# A nanobody against the helical face of an LprI family protein

A phenylalanine, lying on a helix just beyond a pair of alanines, gave this site its character. It belonged to a lysozyme inhibitor LprI family protein from Neisseriaceae, and the binder was a 120-residue nanobody. The structures were predictions, and every effect described here was computed from a modelled interface, not measured.

Target sequence: MFALSLSAPARAYDVEIYVDPRCKGLEGIDLADCSFHLREKAEADMKKLYRRAKAYTARKRHLRESQKLWEKFAQYECASQSLSSYAAIDFSFCYVRKMQHREKEIRRMYLYGADE

Starting nanobody: QVQLQESGGGLVQPGGSLRLSCAASGSISSHNVMGWYRQTPGNQRELVATIFDNGFTLYADSLKGRFTISRENAENTVYLQMNSLKPEDTAIYYCKYDAWGGIFSFGGYWGQGTQVTVSS

Numbering ran sequentially along each chain, without an antibody scheme. The target offered a hydrophobic patch made of Phe91, Ala88 and Phe36, with Ile29 and Tyr86 to one side and the charged Arg39 and Glu40 to another. Each trial was made on the best design so far, the parent.

## The hydrophobic patch and its border

Trial 1 changed phenylalanine 52 to leucine, phenylalanine 56 to isoleucine, tryptophan 100 to phenylalanine and glycine 102 to serine. The predicted interaction kept the strength of the parent's. Leu52 still met target Ala88, while Ile56 held target Ser85 but lost Tyr86. Phe100 stayed on target Phe91 and exchanged Ala88 for Arg39, and Ser102 hydrogen-bonded to target Glu71. Gains and losses may have cancelled, and the parent was retained.

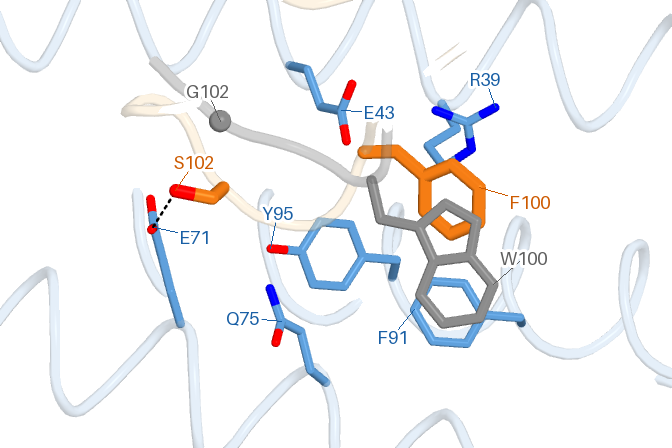
Tryptophan 100 to phenylalanine and glycine 102 to serine near target Arg39, Glu71 and Phe91, with the old binder overlaid on the new pose, old side chains gray, new ones orange and target residues blue. In every panel, a dashed line is a polar contact in that particular model; the discussion ignores those that don't recur across predictions.

Trial 2 changed alanine 99 to aspartate, and modelled affinity probably stayed level. The alanine had only grazed target Arg39. The aspartate formed a backbone hydrogen bond with it but no salt bridge, so the added charge apparently went unused.

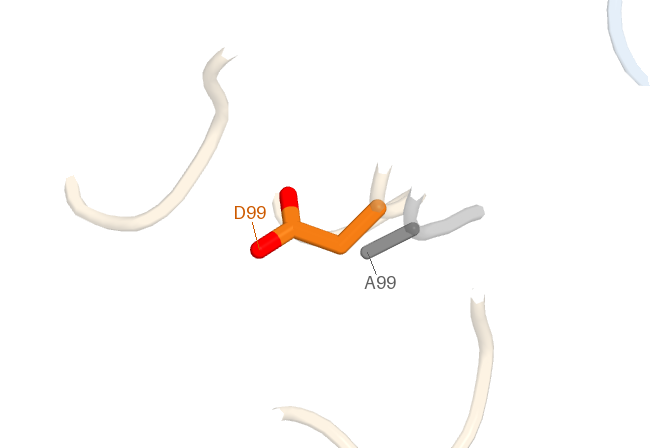
Alanine 99 to aspartate, with no target residue near enough to be drawn.

With leucine 58 changed to tryptophan in trial 3, the binder was impaired in predicted binding. Leu58, in CDR2, had rested against target Gly28 and Ile29, and the variant could not be placed reliably. An indole was perhaps too bulky for so close an approach to the target's backbone.

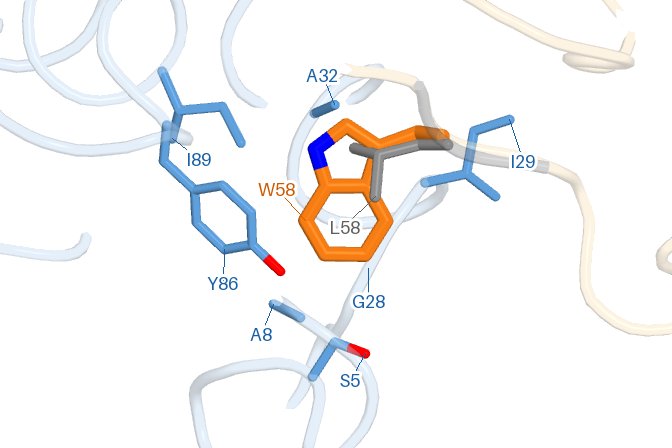
Leucine 58 to tryptophan, overlaid on the parent's pose near target Gly28, Ile29 and Tyr86.

Trial 4 changed tyrosine 59 to glutamate, and the computed interaction held its strength. Both residues merely brushed target Ile29, which suggested that this position lay outside the working interface. The starting design remained the parent.

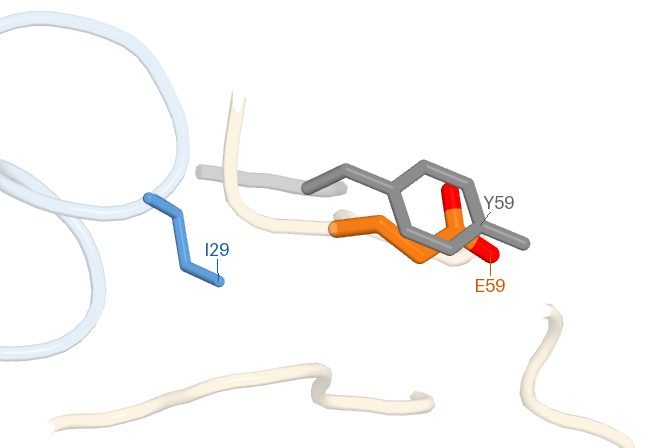
Tyrosine 59 to glutamate beside target Ile29.

## CDR3 along the charged helix

Trial 5 changed lysine 96 to leucine, and predicted affinity probably fell below the parent's. Lys96, at the base of CDR3, had formed a salt bridge with target Glu40. Leucine could offer that carboxylate neither charge nor a side-chain hydrogen bond, a likely reason why no dependable pose emerged.

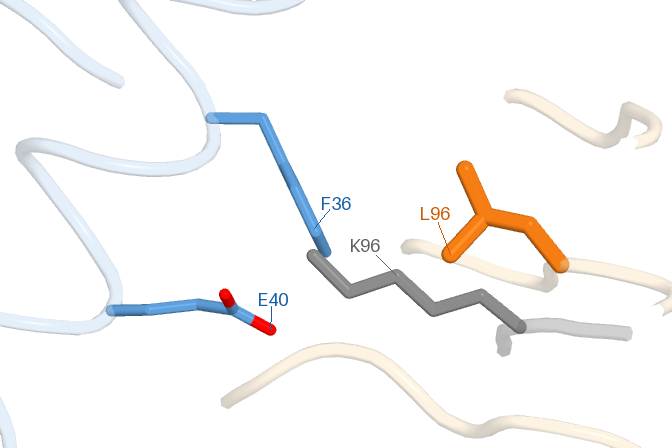
Lysine 96 to leucine near target Phe36 and Glu40.

Trial 6 combined phenylalanine 52 to arginine, lysine 96 to asparagine, phenylalanine 104 to tyrosine and glycine 108 to threonine. This binder was impaired in modelled binding, and its placement was uncertain. In the parent, Phe52 had touched target Ala88, Phe104 had lain against target Lys68, and Gly108 had skimmed target Glu40. Removing the Lys96 salt bridge might have been enough, but the substitutions could not be separated.

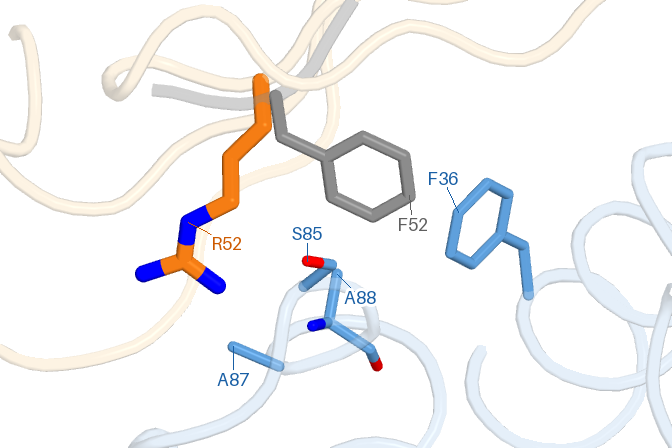
Phenylalanine 52 to arginine, overlaid on the parent's pose near target Phe36, Ser85 and Ala88.

## The CDR3 tip at Gln75 and Phe91

In trial 7, changing glycine 101 to asparagine cost the interaction predicted strength. The glycine's backbone had hydrogen-bonded to target Tyr95, and the variant settled into no reliable arrangement. A short polar amide may have been poorly suited to the aromatic surroundings.

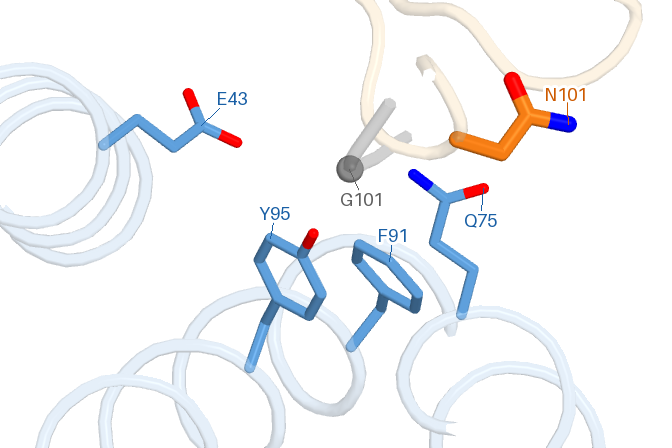
Glycine 101 to asparagine among target Gln75, Phe91 and Tyr95.

Trial 8 changed isoleucine 103 to proline, and computed affinity probably rose above the parent's. Ile103 had leaned on target Gln67 and made a backbone hydrogen bond to Glu71. Proline gave up both and only grazed target Gln75, while binder Thr50 gained contact with target Ile29. The local contacts did not explain the improvement, although proline restricts the backbone and may have favored a better loop shape. This variant became the parent.

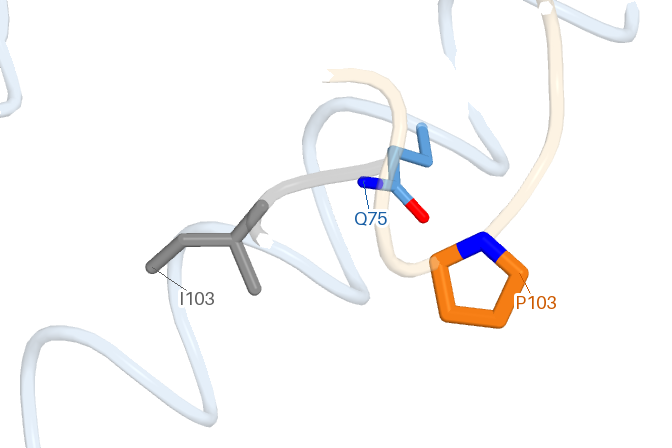
Isoleucine 103 to proline beside target Gln75, with the old binder overlaid on the new pose.

Carrying tryptophan 100 to methionine in trial 9, the binder was expected to bind less well. The indole had spread across target Ala87, Ala88 and Phe91. The narrower methionine no longer reached Ala87, and binder Leu58 also lost target Tyr86. Reduced coverage of the patch was a plausible cause.

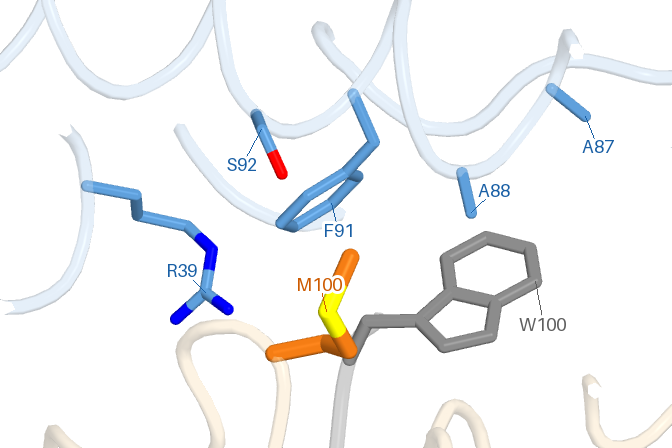
Tryptophan 100 to methionine near target Ala87, Ala88 and Phe91.

Trial 10 changed glycine 101 to methionine, and the modelled interaction gained strength. In this parent the glycine had scarcely reached target Phe91, whereas methionine lay against Gln75, Ala79 and Phe91. A flexible, nonpolar chain seemed to fill available space in a way that asparagine had not, though asparagine had been tried before the proline was present. Met101 joined Pro103 in the parent.

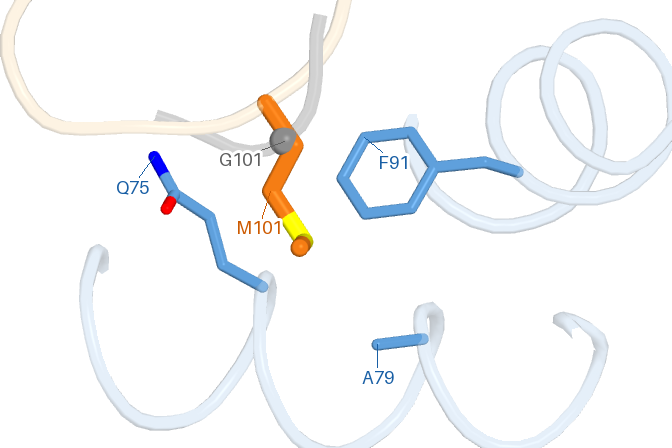
Glycine 101 to methionine against target Gln75, Ala79 and Phe91.

Trial 11 made the tryptophan 100 to methionine substitution on this new parent, and predicted affinity probably dropped. Methionine again kept target Ala88 and Phe91 but left Ala87 uncovered. The neighboring Met101 evidently did not compensate.

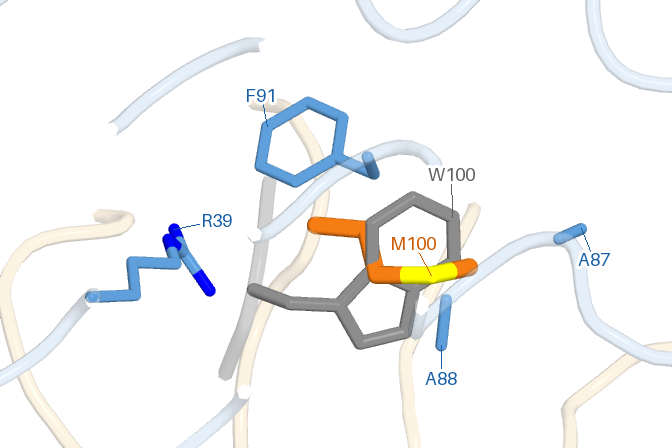
Tryptophan 100 to methionine beside target Arg39, Ala87, Ala88 and Phe91.

## Opposite Arg39 and Glu40

Trial 12 brought together aspartate 98 to arginine, tryptophan 100 to methionine, methionine 101 to tryptophan and glycine 108 to threonine. The binder was severely impaired in computed binding and had no trustworthy pose. The substitutions removed the salt bridge from Asp98 to target Arg39, replaced both side chains bearing on target Phe91, and added bulk beside target Glu40. No single one could be held responsible.

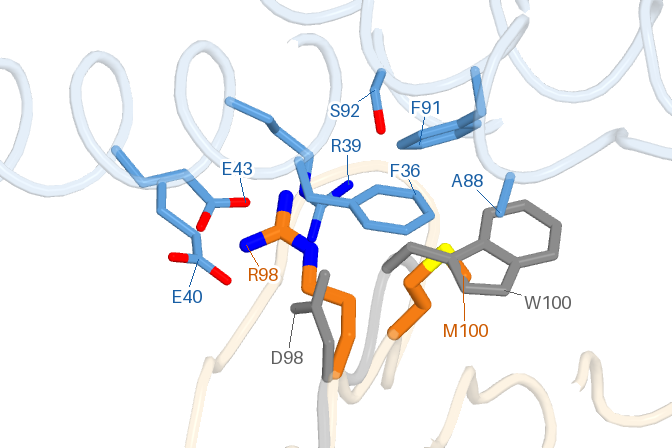
Aspartate 98 to arginine and tryptophan 100 to methionine, overlaid on the parent's pose near target Arg39, Glu40 and Phe91.

Trial 13 changed aspartate 98 to tyrosine, and the predicted interaction lost a great deal of strength. Asp98 had occupied a mixed environment, paired with target Arg39 but close to the like charge of Glu40. The tyrosine variant could not be positioned with confidence, perhaps because a rigid ring did not fit among these polar side chains.

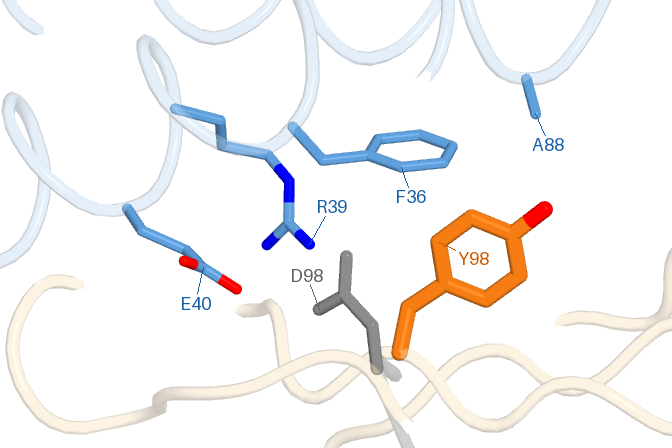
Aspartate 98 to tyrosine near target Phe36, Arg39 and Glu40.

Trial 14 changed aspartate 98 to arginine alone, and modelled affinity probably sank below the parent's. The arginine switched partners, forming a salt bridge with target Glu40 and leaning on Phe36, but the pose shifted. Binder Trp100 gained a backbone hydrogen bond to target Arg39, while Met101 lost target Gln75 and Tyr37 lost its packing against target Asp33. The new ion pair seemed to come at the expense of the overall fit.

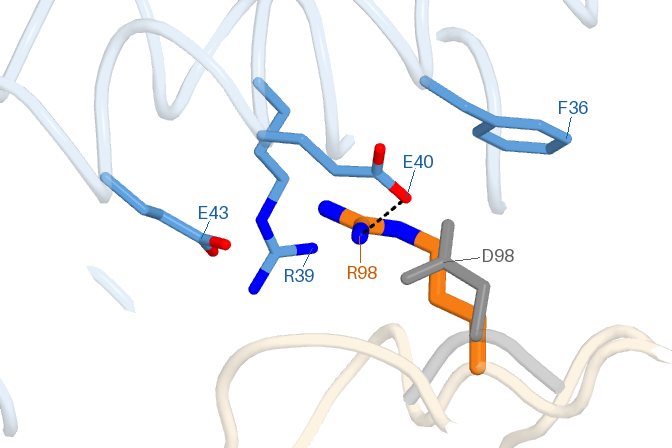
Aspartate 98 to arginine among target Phe36, Arg39, Glu40 and Glu43.

## The rings around Ala88

With tryptophan 100 changed to histidine in trial 15, the binder was greatly impaired in predicted binding. The smaller, more polar ring kept target Phe91 but reached neither Ala87 nor Ala88. Binder Met101 also came away from target Gln75 and Phe91, and Tyr37 lost packing with target Asp33. The patch appeared to need more nonpolar surface than histidine supplied.

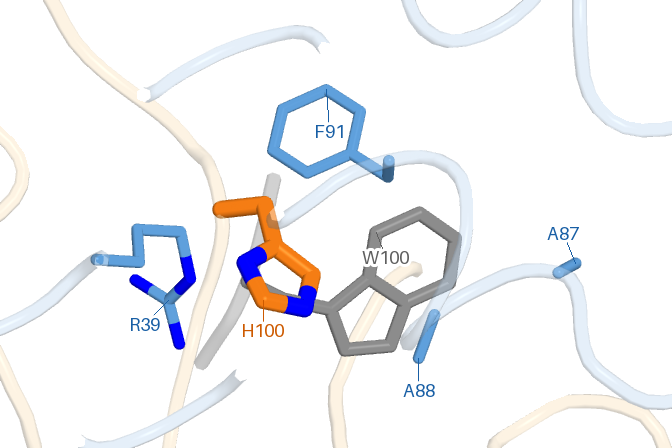
Tryptophan 100 to histidine near target Ala87, Ala88 and Phe91.

Trial 16 changed threonine 50 to serine, phenylalanine 52 to isoleucine, glycine 102 to lysine and phenylalanine 106 to leucine. The computed interaction weakened sharply, leaving the pose in doubt. In the parent, Thr50 had met target Ile29, and Phe52 had nestled among target Phe36, Tyr86, Ala88 and Ile89. Gly102 had made a backbone hydrogen bond to target Gln75, and Phe106 had lain against target Glu43, Glu71 and Tyr95. Any of these could have suffered.

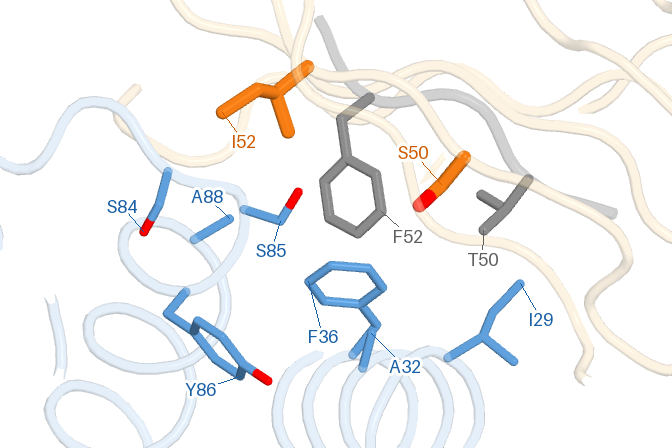
Phenylalanine 52 to isoleucine and threonine 50 to serine near target Ile29, Phe36, Tyr86 and Ala88.

Trial 17 changed only phenylalanine 52 to leucine, and predicted affinity probably fell far below the parent's. No convincing pose was found. Leucine had been tolerated in the combination of trial 1, when Phe52 rested on target Ala88 alone. By now the ring also engaged Phe36, Tyr86 and Ile89, and a smaller, branched side chain presumably could not span them.

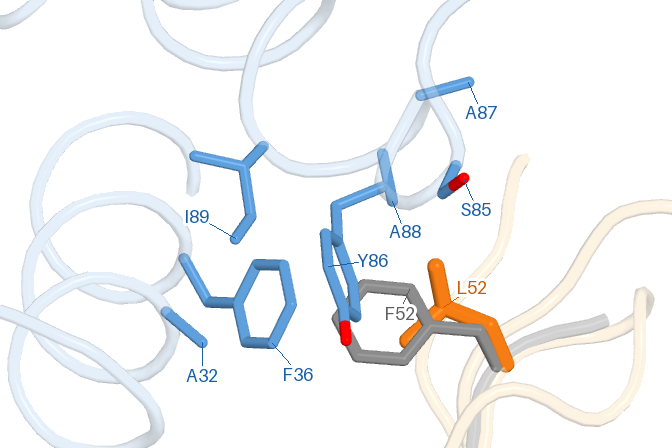
Phenylalanine 52 to leucine, overlaid on the parent's pose among target Phe36, Tyr86, Ala88 and Ile89.

## The margins of the site

Carrying glycine 108 to alanine in trial 18, the binder was essentially unchanged in modelled binding. Alanine made firmer contact with target Glu40, while binder Tyr37 lost packing against target Asp33. There seemed to be room for a methyl group but little to gain from it, and the glycine stayed.

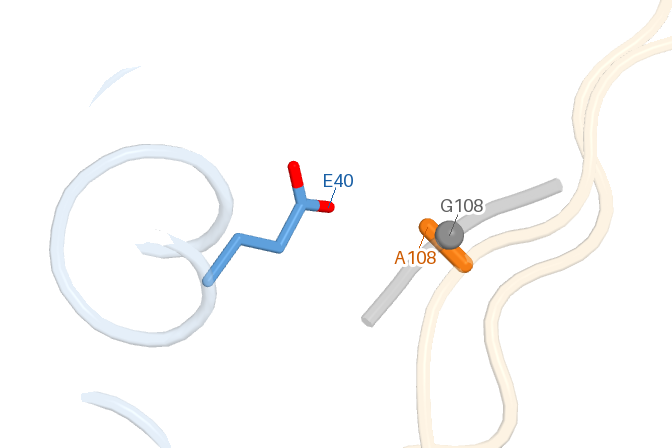
Glycine 108 to alanine beside target Glu40.

Trial 19 changed histidine 31 to phenylalanine, phenylalanine 56 to lysine, aspartate 98 to glutamine and tryptophan 100 to methionine. The predicted interaction gained strength over the parent's. His31, in CDR1, had made no consistent contact, but Phe31 covered target Ala87, Ala88 and Phe91, the surface formerly held by Trp100. Met100 stayed on Ala88 and Phe91 and made a backbone hydrogen bond to target Arg39. Lys56 lay along target Ser85 and Tyr86, where Phe56 had by then touched only Ser85. Gln98 sat loosely by target Phe36, Arg39 and Glu40, giving up both the salt bridge and the like-charge repulsion, and Tyr37 lost some packing with target Asp33.

Since methionine 100 alone had twice lowered predicted binding, Phe31 may have supplied the coverage it lacked. None of the other substitutions was tested singly, so the gain belonged to the set, which was carried forward.

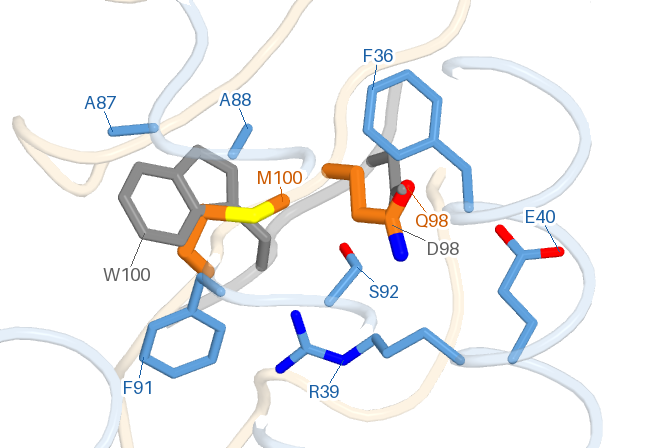
Tryptophan 100 to methionine and aspartate 98 to glutamine near target Arg39, Glu40, Ala88 and Phe91.

## What the target asked of a binder

The design from trial 19 was the best overall, with a confidently modelled interface and predicted binding far stronger than at the start. It carried Phe31, Lys56, Gln98, Met100, Met101 and Pro103.

Final nanobody: QVQLQESGGGLVQPGGSLRLSCAASGSISSFNVMGWYRQTPGNQRELVATIFDNGKTLYADSLKGRFTISRENAENTVYLQMNSLKPEDTAIYYCKYQAMMGPFSFGGYWGQGTQVTVSS

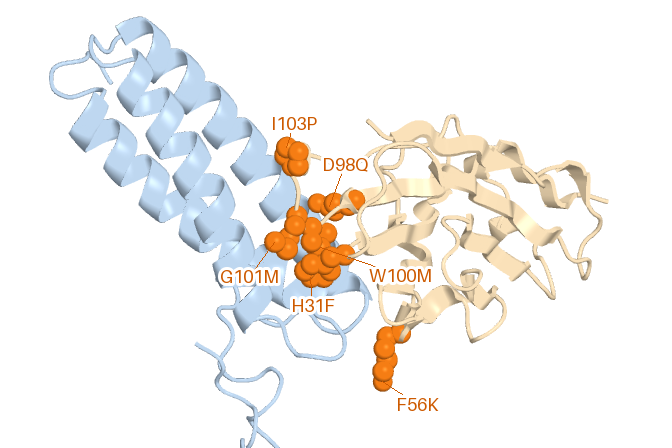
The final complex, with the target pale blue, the binder pale orange and the side chains that differ from the start as orange spheres.

The predictions favored broad nonpolar coverage of target Ala87, Ala88 and Phe91, either by tryptophan at binder position 100 or by phenylalanine at 31 alongside methionine at 100. They also favored phenylalanine at 52 between target Phe36 and Tyr86, methionine at 101 reaching toward target Ala79, and proline at 103. Lysine at 96 provided the salt bridge to target Glu40. Around this core, binder Leu47, Thr50 and Leu58 enclosed target Ile29, and Tyr37 hydrogen-bonded to target Asp33. Binder positions 59 and 99 accepted an acidic residue without evident benefit.

The models argued against shrinking binder position 100 without other cover for the patch, or replacing the ring at 52 once it was fully engaged. They also disfavored removing the charge at 96, tryptophan at 58 and asparagine at 101. Position 98 accepted aspartate or, in combination, glutamine, while the larger tyrosine and arginine were both predicted to weaken binding.